Biochemist: This site mixes charged side chains with leucines and a loop between helices. How does an antibody Fv cover the greasy parts without leaving polar groups unpartnered? The target is an XRE family transcriptional regulator from Campylobacterales, possibly just one domain of it.

Target sequence: MSERNDNLIKTTCKRLGLTYKQLGELIGLSEGRVKQIAILDNSEISEQVVKSLEMLIKIHKLEAEISEVREFKILLKRLIKTNPIF

Starting Fv: VH: QVQLQESGPGLVKPSETLSLTCTVSGGSMDDFQASWIRQPPGKGLEWIGYITADGITLYNPSLKSRVTISVDTSKKQFSLKLSSVTAADTAVYYCARVEFDDSDDMNIIWGQGTMVTVSS VL: QSALTQPASVSGSPGQSITISCTGTSSDVGGFRFVSWYQQHPGKAPKFMIYDNSNRASGVSNRFSGSKSGNTASLTISGLQAEDEADYYCSSYTLFTPFAFGGGTKLTVL

Computed backbone of the complex, before any changes:
Amino acid sequence: MSERNDNLIKTTCKRLGLTYKQLGELIGLSEGRVKQIAILDNSEISEQVVKSLEMLIKIHKLEAEISEVREFKILLKRLIKTNPIF
Amino acid sequence: QVQLQESGPGLVKPSETLSLTCTVSGGSMDDFQASWIRQPPGKGLEWIGYITADGITLYNPSLKSRVTISVDTSKKQFSLKLSSVTAADTAVYYCARVEFDDSDDMNIIWGQGTMVTVSS
Amino acid sequence: QSALTQPASVSGSPGQSITISCTGTSSDVGGFRFVSWYQQHPGKAPKFMIYDNSNRASGVSNRFSGSKSGNTASLTISGLQAEDEADYYCSSYTLFTPFAFGGGTKLTVL
């Protein structure tokens, strides 16, 4: 049973649709370093990298929420336009 | 390996909702990003949107008001709903998923596509 | 959301090298940094060929190579063969922006 499929680098890349090179650019690591970390047990991954991955996932979720707020503002402006205040 | 198969009605009437399902074989539902893409006959590819394992969606702005993408983890399925269709929505619809192969190289796995015609 | 511009068609003879271009808008909008290429034969789903500008996907012939300079990415096919006749699409993806495809290029092998 390989535990490598549960590696945090691999699962983050799968979840966010990122290559190792793209992930490295986002968290400040070379592609080569990311590949080295991707074969480690999760317990061997530094706390700094783990926190960077957690922050990246949270940023992605927050960007999605911000996009929904922007759409709400656009819809509200359309409602005001179609129901003009005298 | 991971295989994807689109299914759904091939004919949809104007103003109705197009509804498609993509069934996943051999892949994990724990961590993923899955997309819907369409291609009108003789035309190019158009990305519709994606959904992640966390339920986060991102949609093509030109379609966003009419699109819903969802996932059913227990059935290993992704779904597309496109409301208020017109003839312009006639296309081959593909699902696609980001995967990593045994050598840890990125791949994009595509379904074979399903043709949907919007006609009276 | 940015349009990716590709030539509508290119042609070449067997054994030659040809290059298909893909021009993005501006790297300042965060969009055109990592380019992928897809091959599509008639009636078939696209096949993932190149990612990260120059990396070949698994099982892709080394006759296919990718590069990027500024806002222009290139797919080069060396030793052109009849089975290379297909449509070719570029795409770009960033985590925070909508995914985009180029308009596609039809390659004809004469």

Structural biologist: Every structure and binding effect here is computed, and none is measured. Numbering is sequential along each chain, with no antibody scheme. I label antibody residues heavy or light; all others are the target's.

Biochemist: Is binding preserved in the light p.Tyr51Gln candidate?

Structural biologist: Yes, it's predicted to be essentially preserved. Light Tyr51, a framework residue, rests against Thr19 in the target's loop, and glutamine does likewise. That contact apparently needs no aromatic ring. The starting design remains the current lead.

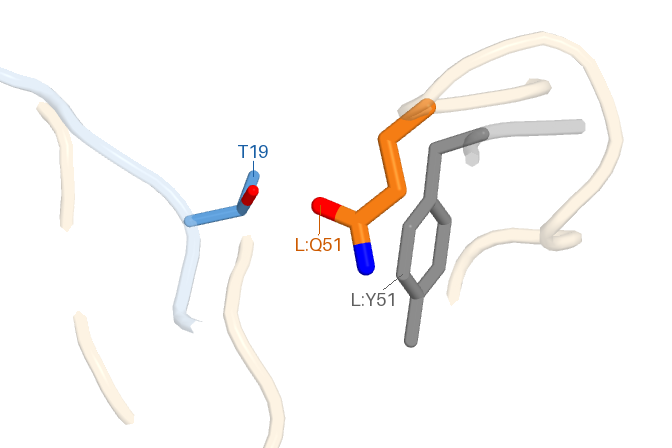
Light p.Tyr51Gln beside target Thr19, with the old side chain gray, the new one orange and the target blue. Each close-up shows one of several predicted models, with close polar atoms joined by dashes; only those that persist from model to model count as bonds in the text.

Biochemist: Does light p.Leu95Trp compromise binding relative to the current lead?

Structural biologist: No, the two match in the predictions. In CDR-L3, light Leu95 touches target Leu16, Leu56 and His60. Tryptophan also reaches Leu26 and Ile59, but covering more of this hydrophobic patch brings no clear advantage, so leucine stays.

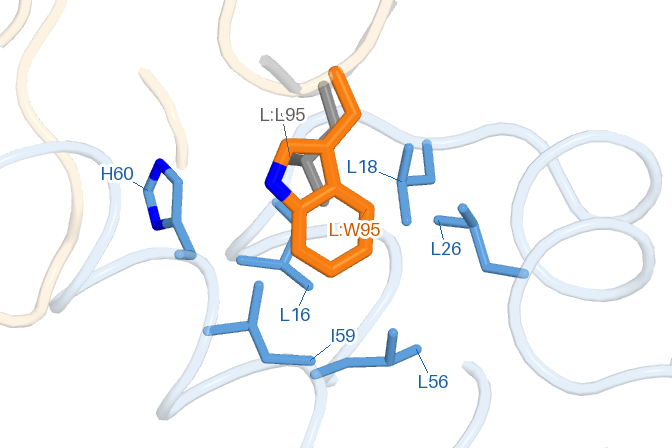
Light p.Leu95Trp among target Leu16, Leu18, Leu26, Leu56, Ile59 and His60.

Biochemist: I'm worried heavy p.Ile56Tyr/light p.Phe34Asn might wreck binding. Should I be?

Structural biologist: Yes, binding is predicted to worsen. In CDR-H2, tyrosine keeps the isoleucine's contacts with target His60 and Lys61, reaches Arg15 and hydrogen-bonds to His60. In CDR-L1, phenylalanine spans Lys21, Gln22 and Glu25, whereas asparagine touches and hydrogen-bonds to Gln22 alone. The pose shifts, rearranging the bonds from heavy Gln33 to the target backbone. Either mutation could be responsible, and neither is kept.

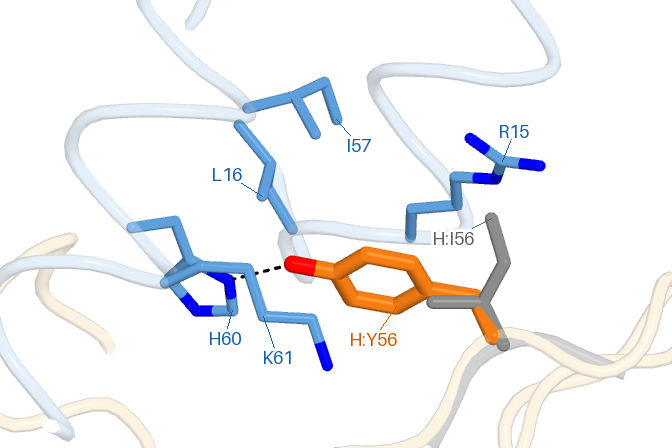
Heavy p.Ile56Tyr near target Arg15, His60 and Lys61, with the old binder laid onto the new pose.

Biochemist: Is binding preserved with light p.Phe34Gln?

Structural biologist: Yes, the computed binding is about the same. Glutamine keeps only the ring's contact with target Gln22, while light Tyr93 gains a backbone hydrogen bond with that residue. This may offset the lost packing against Lys21 and Glu25. The current lead is unchanged.

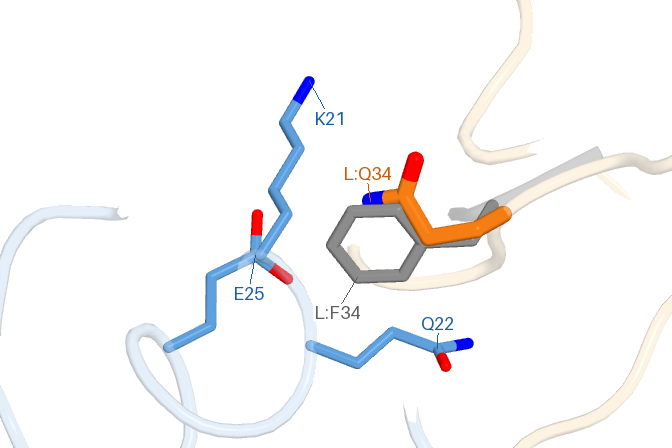
Light p.Phe34Gln beside target Lys21, Gln22 and Glu25.

Biochemist: Does heavy p.Thr52Ser/light p.Phe34Arg/light p.Tyr93Arg compromise binding?

Structural biologist: Yes, severely in the prediction, and no reliable bound arrangement emerges. Heavy Thr52 only grazes target Arg15 and His60, but light Phe34 lies along Lys21, Gln22 and Glu25, and light Tyr93 touches Gly17 and bonds to the Leu16 backbone. Arginines may be hard to accommodate near Lys21 and the loop, though I can't separate the mutations. All are dropped.

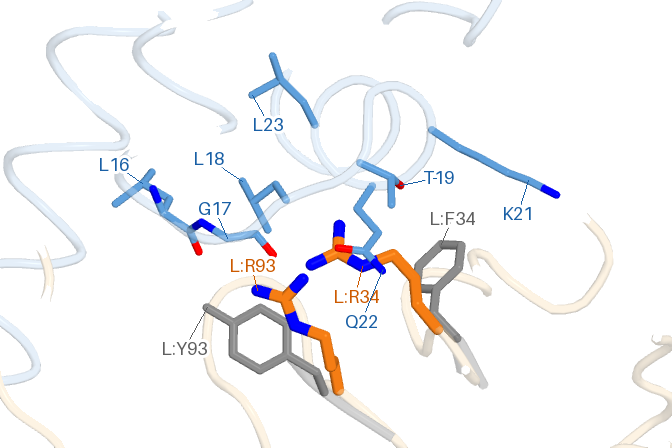
Light p.Phe34Arg/light p.Tyr93Arg laid onto the earlier pose, near target Leu16, Gly17, Lys21 and Gln22.

Biochemist: Should I worry that heavy p.Leu58Tyr might spoil binding?

Structural biologist: No, it's predicted to enhance it. Leucine at this CDR-H2 position has no consistent contact with the target. Tyrosine lies against His60, Glu63 and Ala64, hydrogen-bonding to Glu63 and the backbone of His60 and Ala64. A longer side chain with a polar tip seems to suit this helix surface. This candidate becomes the current lead.

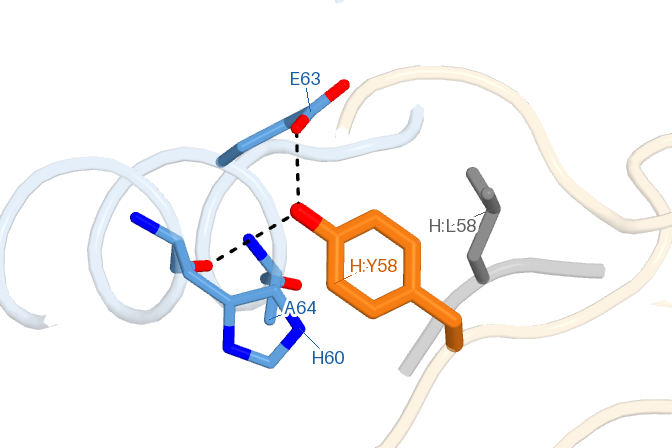
Heavy p.Leu58Tyr beside target His60, Glu63 and Ala64.

Biochemist: Is binding preserved in light p.Arg33Lys/light p.Tyr93Phe?

Structural biologist: Preserved and improved, by prediction. Lysine in CDR-L1 keeps the salt bridge to target Glu25 and adds packing against it. Light Phe93 gives up the tyrosine's bond to the Leu16 backbone but still touches Leu18, so the hydroxyl looks dispensable. Neither mutation can take sole credit, and both enter the current lead.

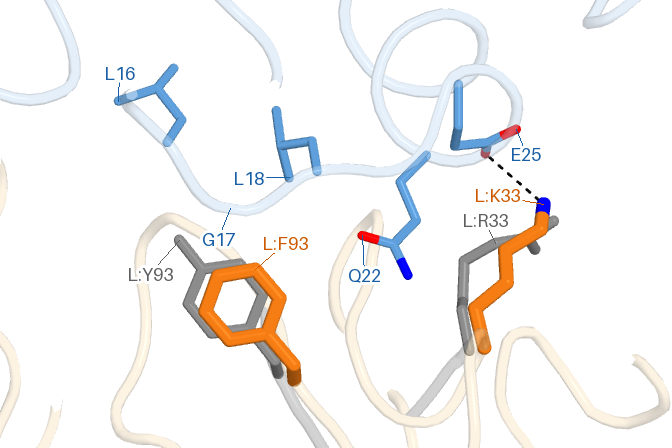
Light p.Arg33Lys/light p.Tyr93Phe with target Leu16, Gly17, Leu18, Gln22 and Glu25.

Biochemist: Does light p.Tyr51Asn compromise binding relative to that lead?

Structural biologist: Yes, modelled binding is weaker. Tyrosine sits against target Thr19, while asparagine merely brushes Thr19 and Gln22. Since the longer glutamine keeps the contact and is tolerated in the starting design, I infer that reach matters here. Tyrosine stays.

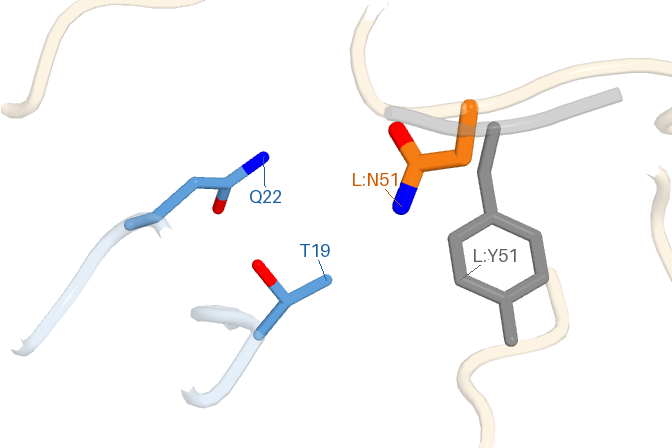
Light p.Tyr51Asn near target Thr19 and Gln22.

Biochemist: I'm uneasy about light p.Leu95Phe. Should I be?

Structural biologist: Yes, binding is expected to worsen. Phenylalanine retains the leucine's present contacts with target Leu16, Leu26, Leu56 and His60 and adds Ile59, but neighbouring light Phe96 loses His60. The ring may disturb its neighbour, yet bulk alone can't explain this, because tryptophan is tolerated in the starting design. Leucine is retained.

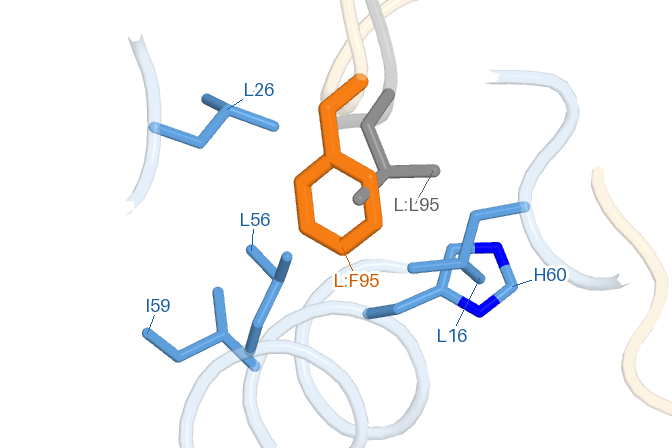
Light p.Leu95Phe among target Leu16, Leu26, Leu56, Ile59 and His60.

Biochemist: Does binding hold up in heavy p.Tyr58Leu/heavy p.Phe100Asn/light p.Leu95Ile?

Structural biologist: No, it's predicted to fall sharply. Heavy Leu58 forfeits the tyrosine's hold on target His60, Glu63 and Ala64. In CDR-H3, heavy Asn100 trades ring packing against Cys13, Lys14 and Leu18 for a bond to the Leu18 backbone. Light Ile95 touches Leu18 in place of Leu56. Losing the aromatic surfaces is a plausible cause, though unisolated, and the current lead stands.

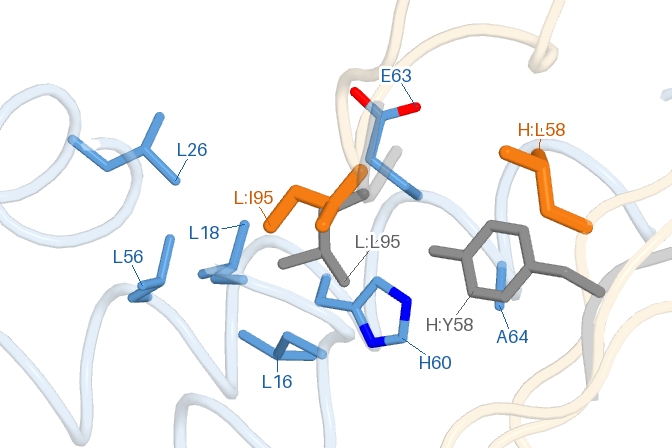
Heavy p.Tyr58Leu/light p.Leu95Ile with target Leu16, Leu18, Leu56, His60, Glu63 and Ala64.

Biochemist: Does heavy p.Asp54Gln/light p.Phe34Trp/light p.Asp52Tyr compromise binding?

Structural biologist: Yes, predicted binding is far poorer, with no trustworthy placement of the antibody. In the current lead, heavy Asp54 forms a salt bridge with target Arg15. Light Asp52, in CDR-L2, hydrogen-bonds to Thr19 and Gln22 and, like light Phe34, touches Lys21. Removing carboxylates while adding large rings could both break polar pairings and crowd the site. Nothing carries forward.

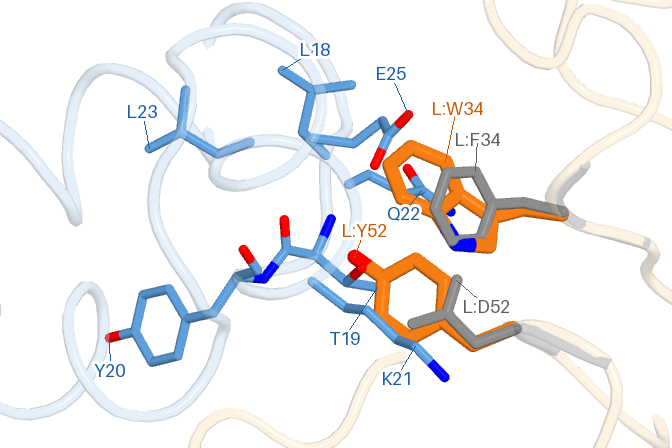
Light p.Phe34Trp/light p.Asp52Tyr laid onto the earlier pose, near target Thr19, Lys21, Gln22 and Glu25.

Biochemist: Should I be concerned about light p.Asp52Leu?

Structural biologist: Yes, binding is predicted to worsen greatly, and the new contacts are too uncertain to describe. Leucine is branched like aspartate but can't accept hydrogen bonds from target Thr19 and Gln22, or offer negative charge near Lys21. Since this mutation acts alone, that polar chemistry appears central. Aspartate stays.

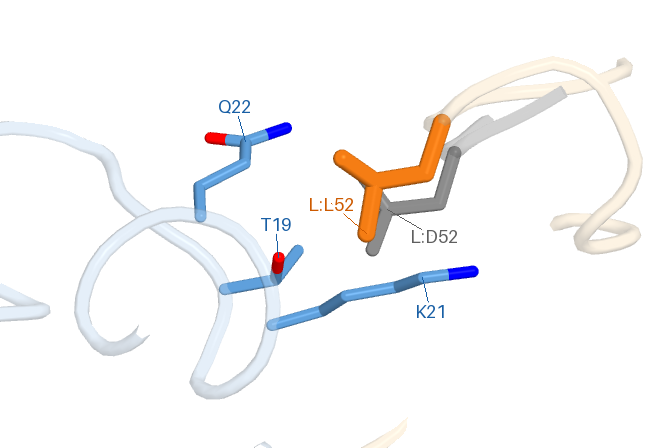
Light p.Asp52Leu laid onto the earlier pose, beside target Thr19, Lys21 and Gln22.

Biochemist: Is binding preserved in heavy p.Tyr58Leu/light p.Asp52Thr?

Structural biologist: No, it's computed to be greatly reduced, again without a dependable complex. Threonine is polar, but its hydroxyl may be a poor substitute for the carboxylate at target Thr19 and Gln22. The tyrosine facing His60, Glu63 and Ala64 is also gone, so I can't blame threonine alone. The candidate is set aside.

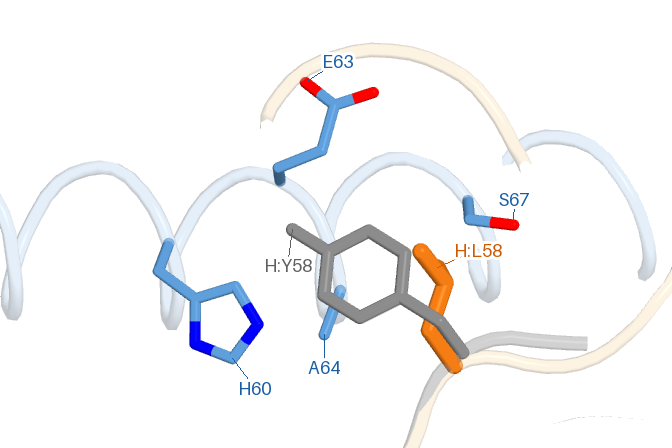
Heavy p.Tyr58Leu near target His60, Glu63, Ala64 and Ser67.

Biochemist: Does heavy p.Tyr50Leu weaken binding against the current lead?

Structural biologist: Yes, by a large predicted margin. Heavy Tyr50, in CDR-H2, hydrogen-bonds to target His60, while leucine makes no lasting contact. The salt bridge from heavy Asp54 to Arg15 disappears too, along with packing by heavy Asp31 against Arg15 and heavy Gln33 against Leu16. The tyrosine probably helps seat the surrounding loops, and it is kept.

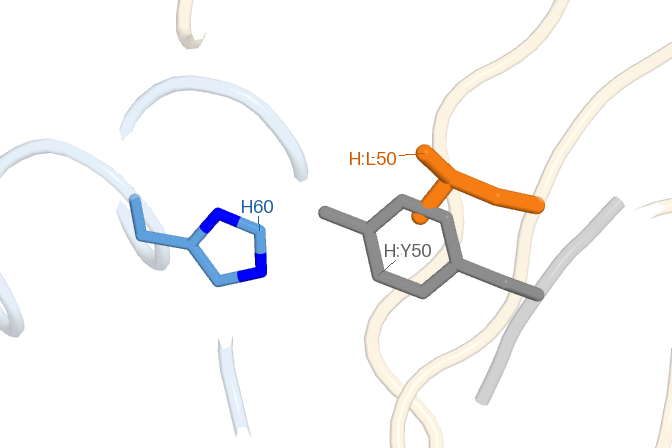
Heavy p.Tyr50Leu beside target His60.

Biochemist: I'm worried heavy p.Asp31Tyr/heavy p.Tyr58Leu might ruin binding. Should I be?

Structural biologist: No, it seems to leave predicted binding alone. In CDR-H1, heavy Tyr31 touches target Thr11, Lys14 and Arg15 as aspartate does, but without the Arg15 salt bridge. Heavy Leu58 again lets go of its helix. The new ring may compensate, though the contacts don't explain the tie. The current lead stays.

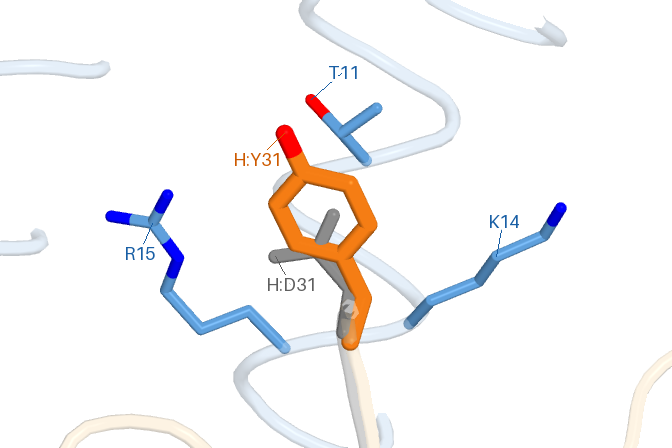
Heavy p.Asp31Tyr beside target Thr11, Lys14 and Arg15.

Biochemist: Is binding preserved with heavy p.Asp104Ser/light p.Lys33Tyr/light p.Leu95Val?

Structural biologist: No, a large loss is predicted. In CDR-H3, heavy Ser104 still touches target Tyr20 but loses the hydrogen bond to it and the salt bridge to Lys10. Light Tyr33 abandons Glu25, and the shorter light Val95 reaches only Leu26 of its patch. Lost charge pairing and thinner packing may add up, and none of these mutations is adopted.

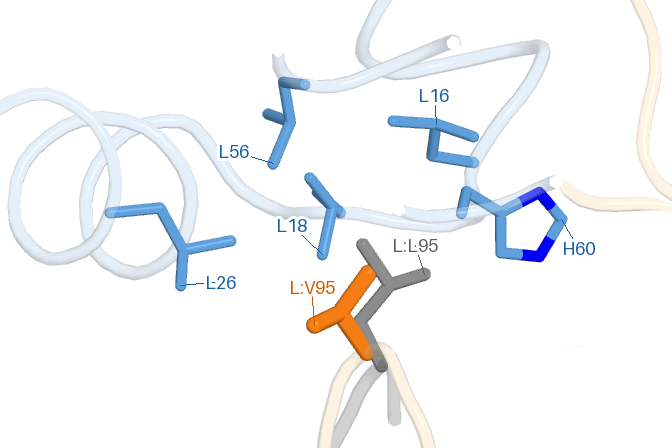
Light p.Leu95Val among target Leu16, Leu18, Leu26, Leu56 and His60.

Biochemist: Does heavy p.Ile56Val/heavy p.Asp104Asn/light p.Phe34Tyr compromise binding?

Structural biologist: No, it's a predicted improvement. Heavy Val56 still meets target His60 and Lys61, and light Tyr34 still spans Lys21, Gln22 and Glu25. Heavy Asn104 stays against Tyr20, though without that hydrogen bond or the Lys10 salt bridge. The tyrosine's hydroxyl may suit its polar surroundings, but no new contact accounts for the gain. All three mutations enter the current lead.

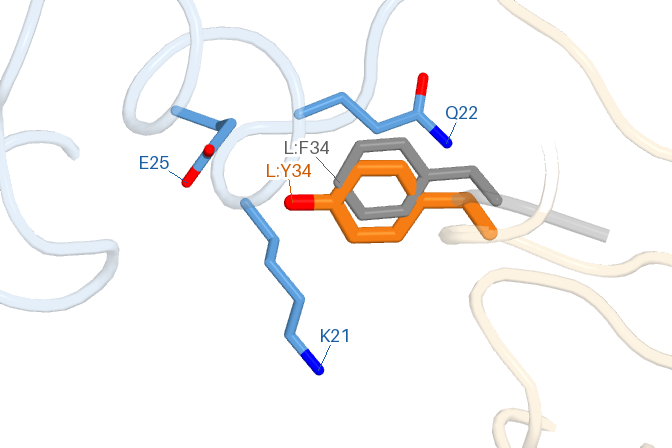
Light p.Phe34Tyr beside target Lys21, Gln22 and Glu25.

Biochemist: Which design is best overall?

Structural biologist: That one, which is predicted to bind far better than the start. It carries heavy p.Ile56Val/heavy p.Leu58Tyr/heavy p.Asp104Asn/light p.Arg33Lys/light p.Phe34Tyr/light p.Tyr93Phe.

Its sequence: VH: QVQLQESGPGLVKPSETLSLTCTVSGGSMDDFQASWIRQPPGKGLEWIGYITADGVTYYNPSLKSRVTISVDTSKKQFSLKLSSVTAADTAVYYCARVEFDDSNDMNIIWGQGTMVTVSS VL: QSALTQPASVSGSPGQSITISCTGTSSDVGGFKYVSWYQQHPGKAPKFMIYDNSNRASGVSNRFSGSKSGNTASLTISGLQAEDEADYYCSSFTLFTPFAFGGGTKLTVL

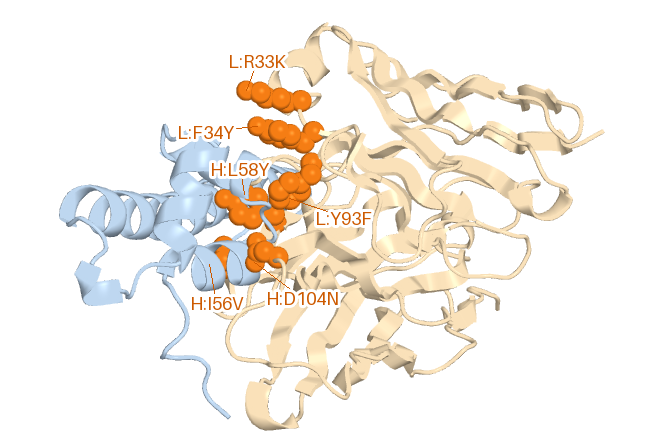
The whole final complex, with the target pale blue, the binder pale orange and side chains that differ from the start as orange spheres.

Biochemist: So what does this target want from a binder?

Structural biologist: The predictions most clearly favor light Asp52, a carboxylate for target Thr19 and Gln22, and heavy Tyr50, a hydrogen-bonding ring for His60. Heavy Tyr58 extends the interface along that helix, although its loss is tolerated alongside heavy Tyr31. Light position 51 needs enough reach for Thr19, and leucine at light 95 suffices for the hydrophobic patch.

With less certainty, because the mutations come in groups, the predictions favor a positive charge at light 33 facing Glu25, phenylalanines at light 93 and heavy 100 against Leu18, and light Tyr34 together with heavy Val56 and heavy Asn104. The Lys10 salt bridge appears optional.

They disfavor leucine at light 52 or heavy 50, asparagine at light 51 and phenylalanine at light 95, and they cast doubt on paired arginines at light 34 and 93. Overall, they favor keeping the polar anchors and adding bulk where it reaches an unused partner.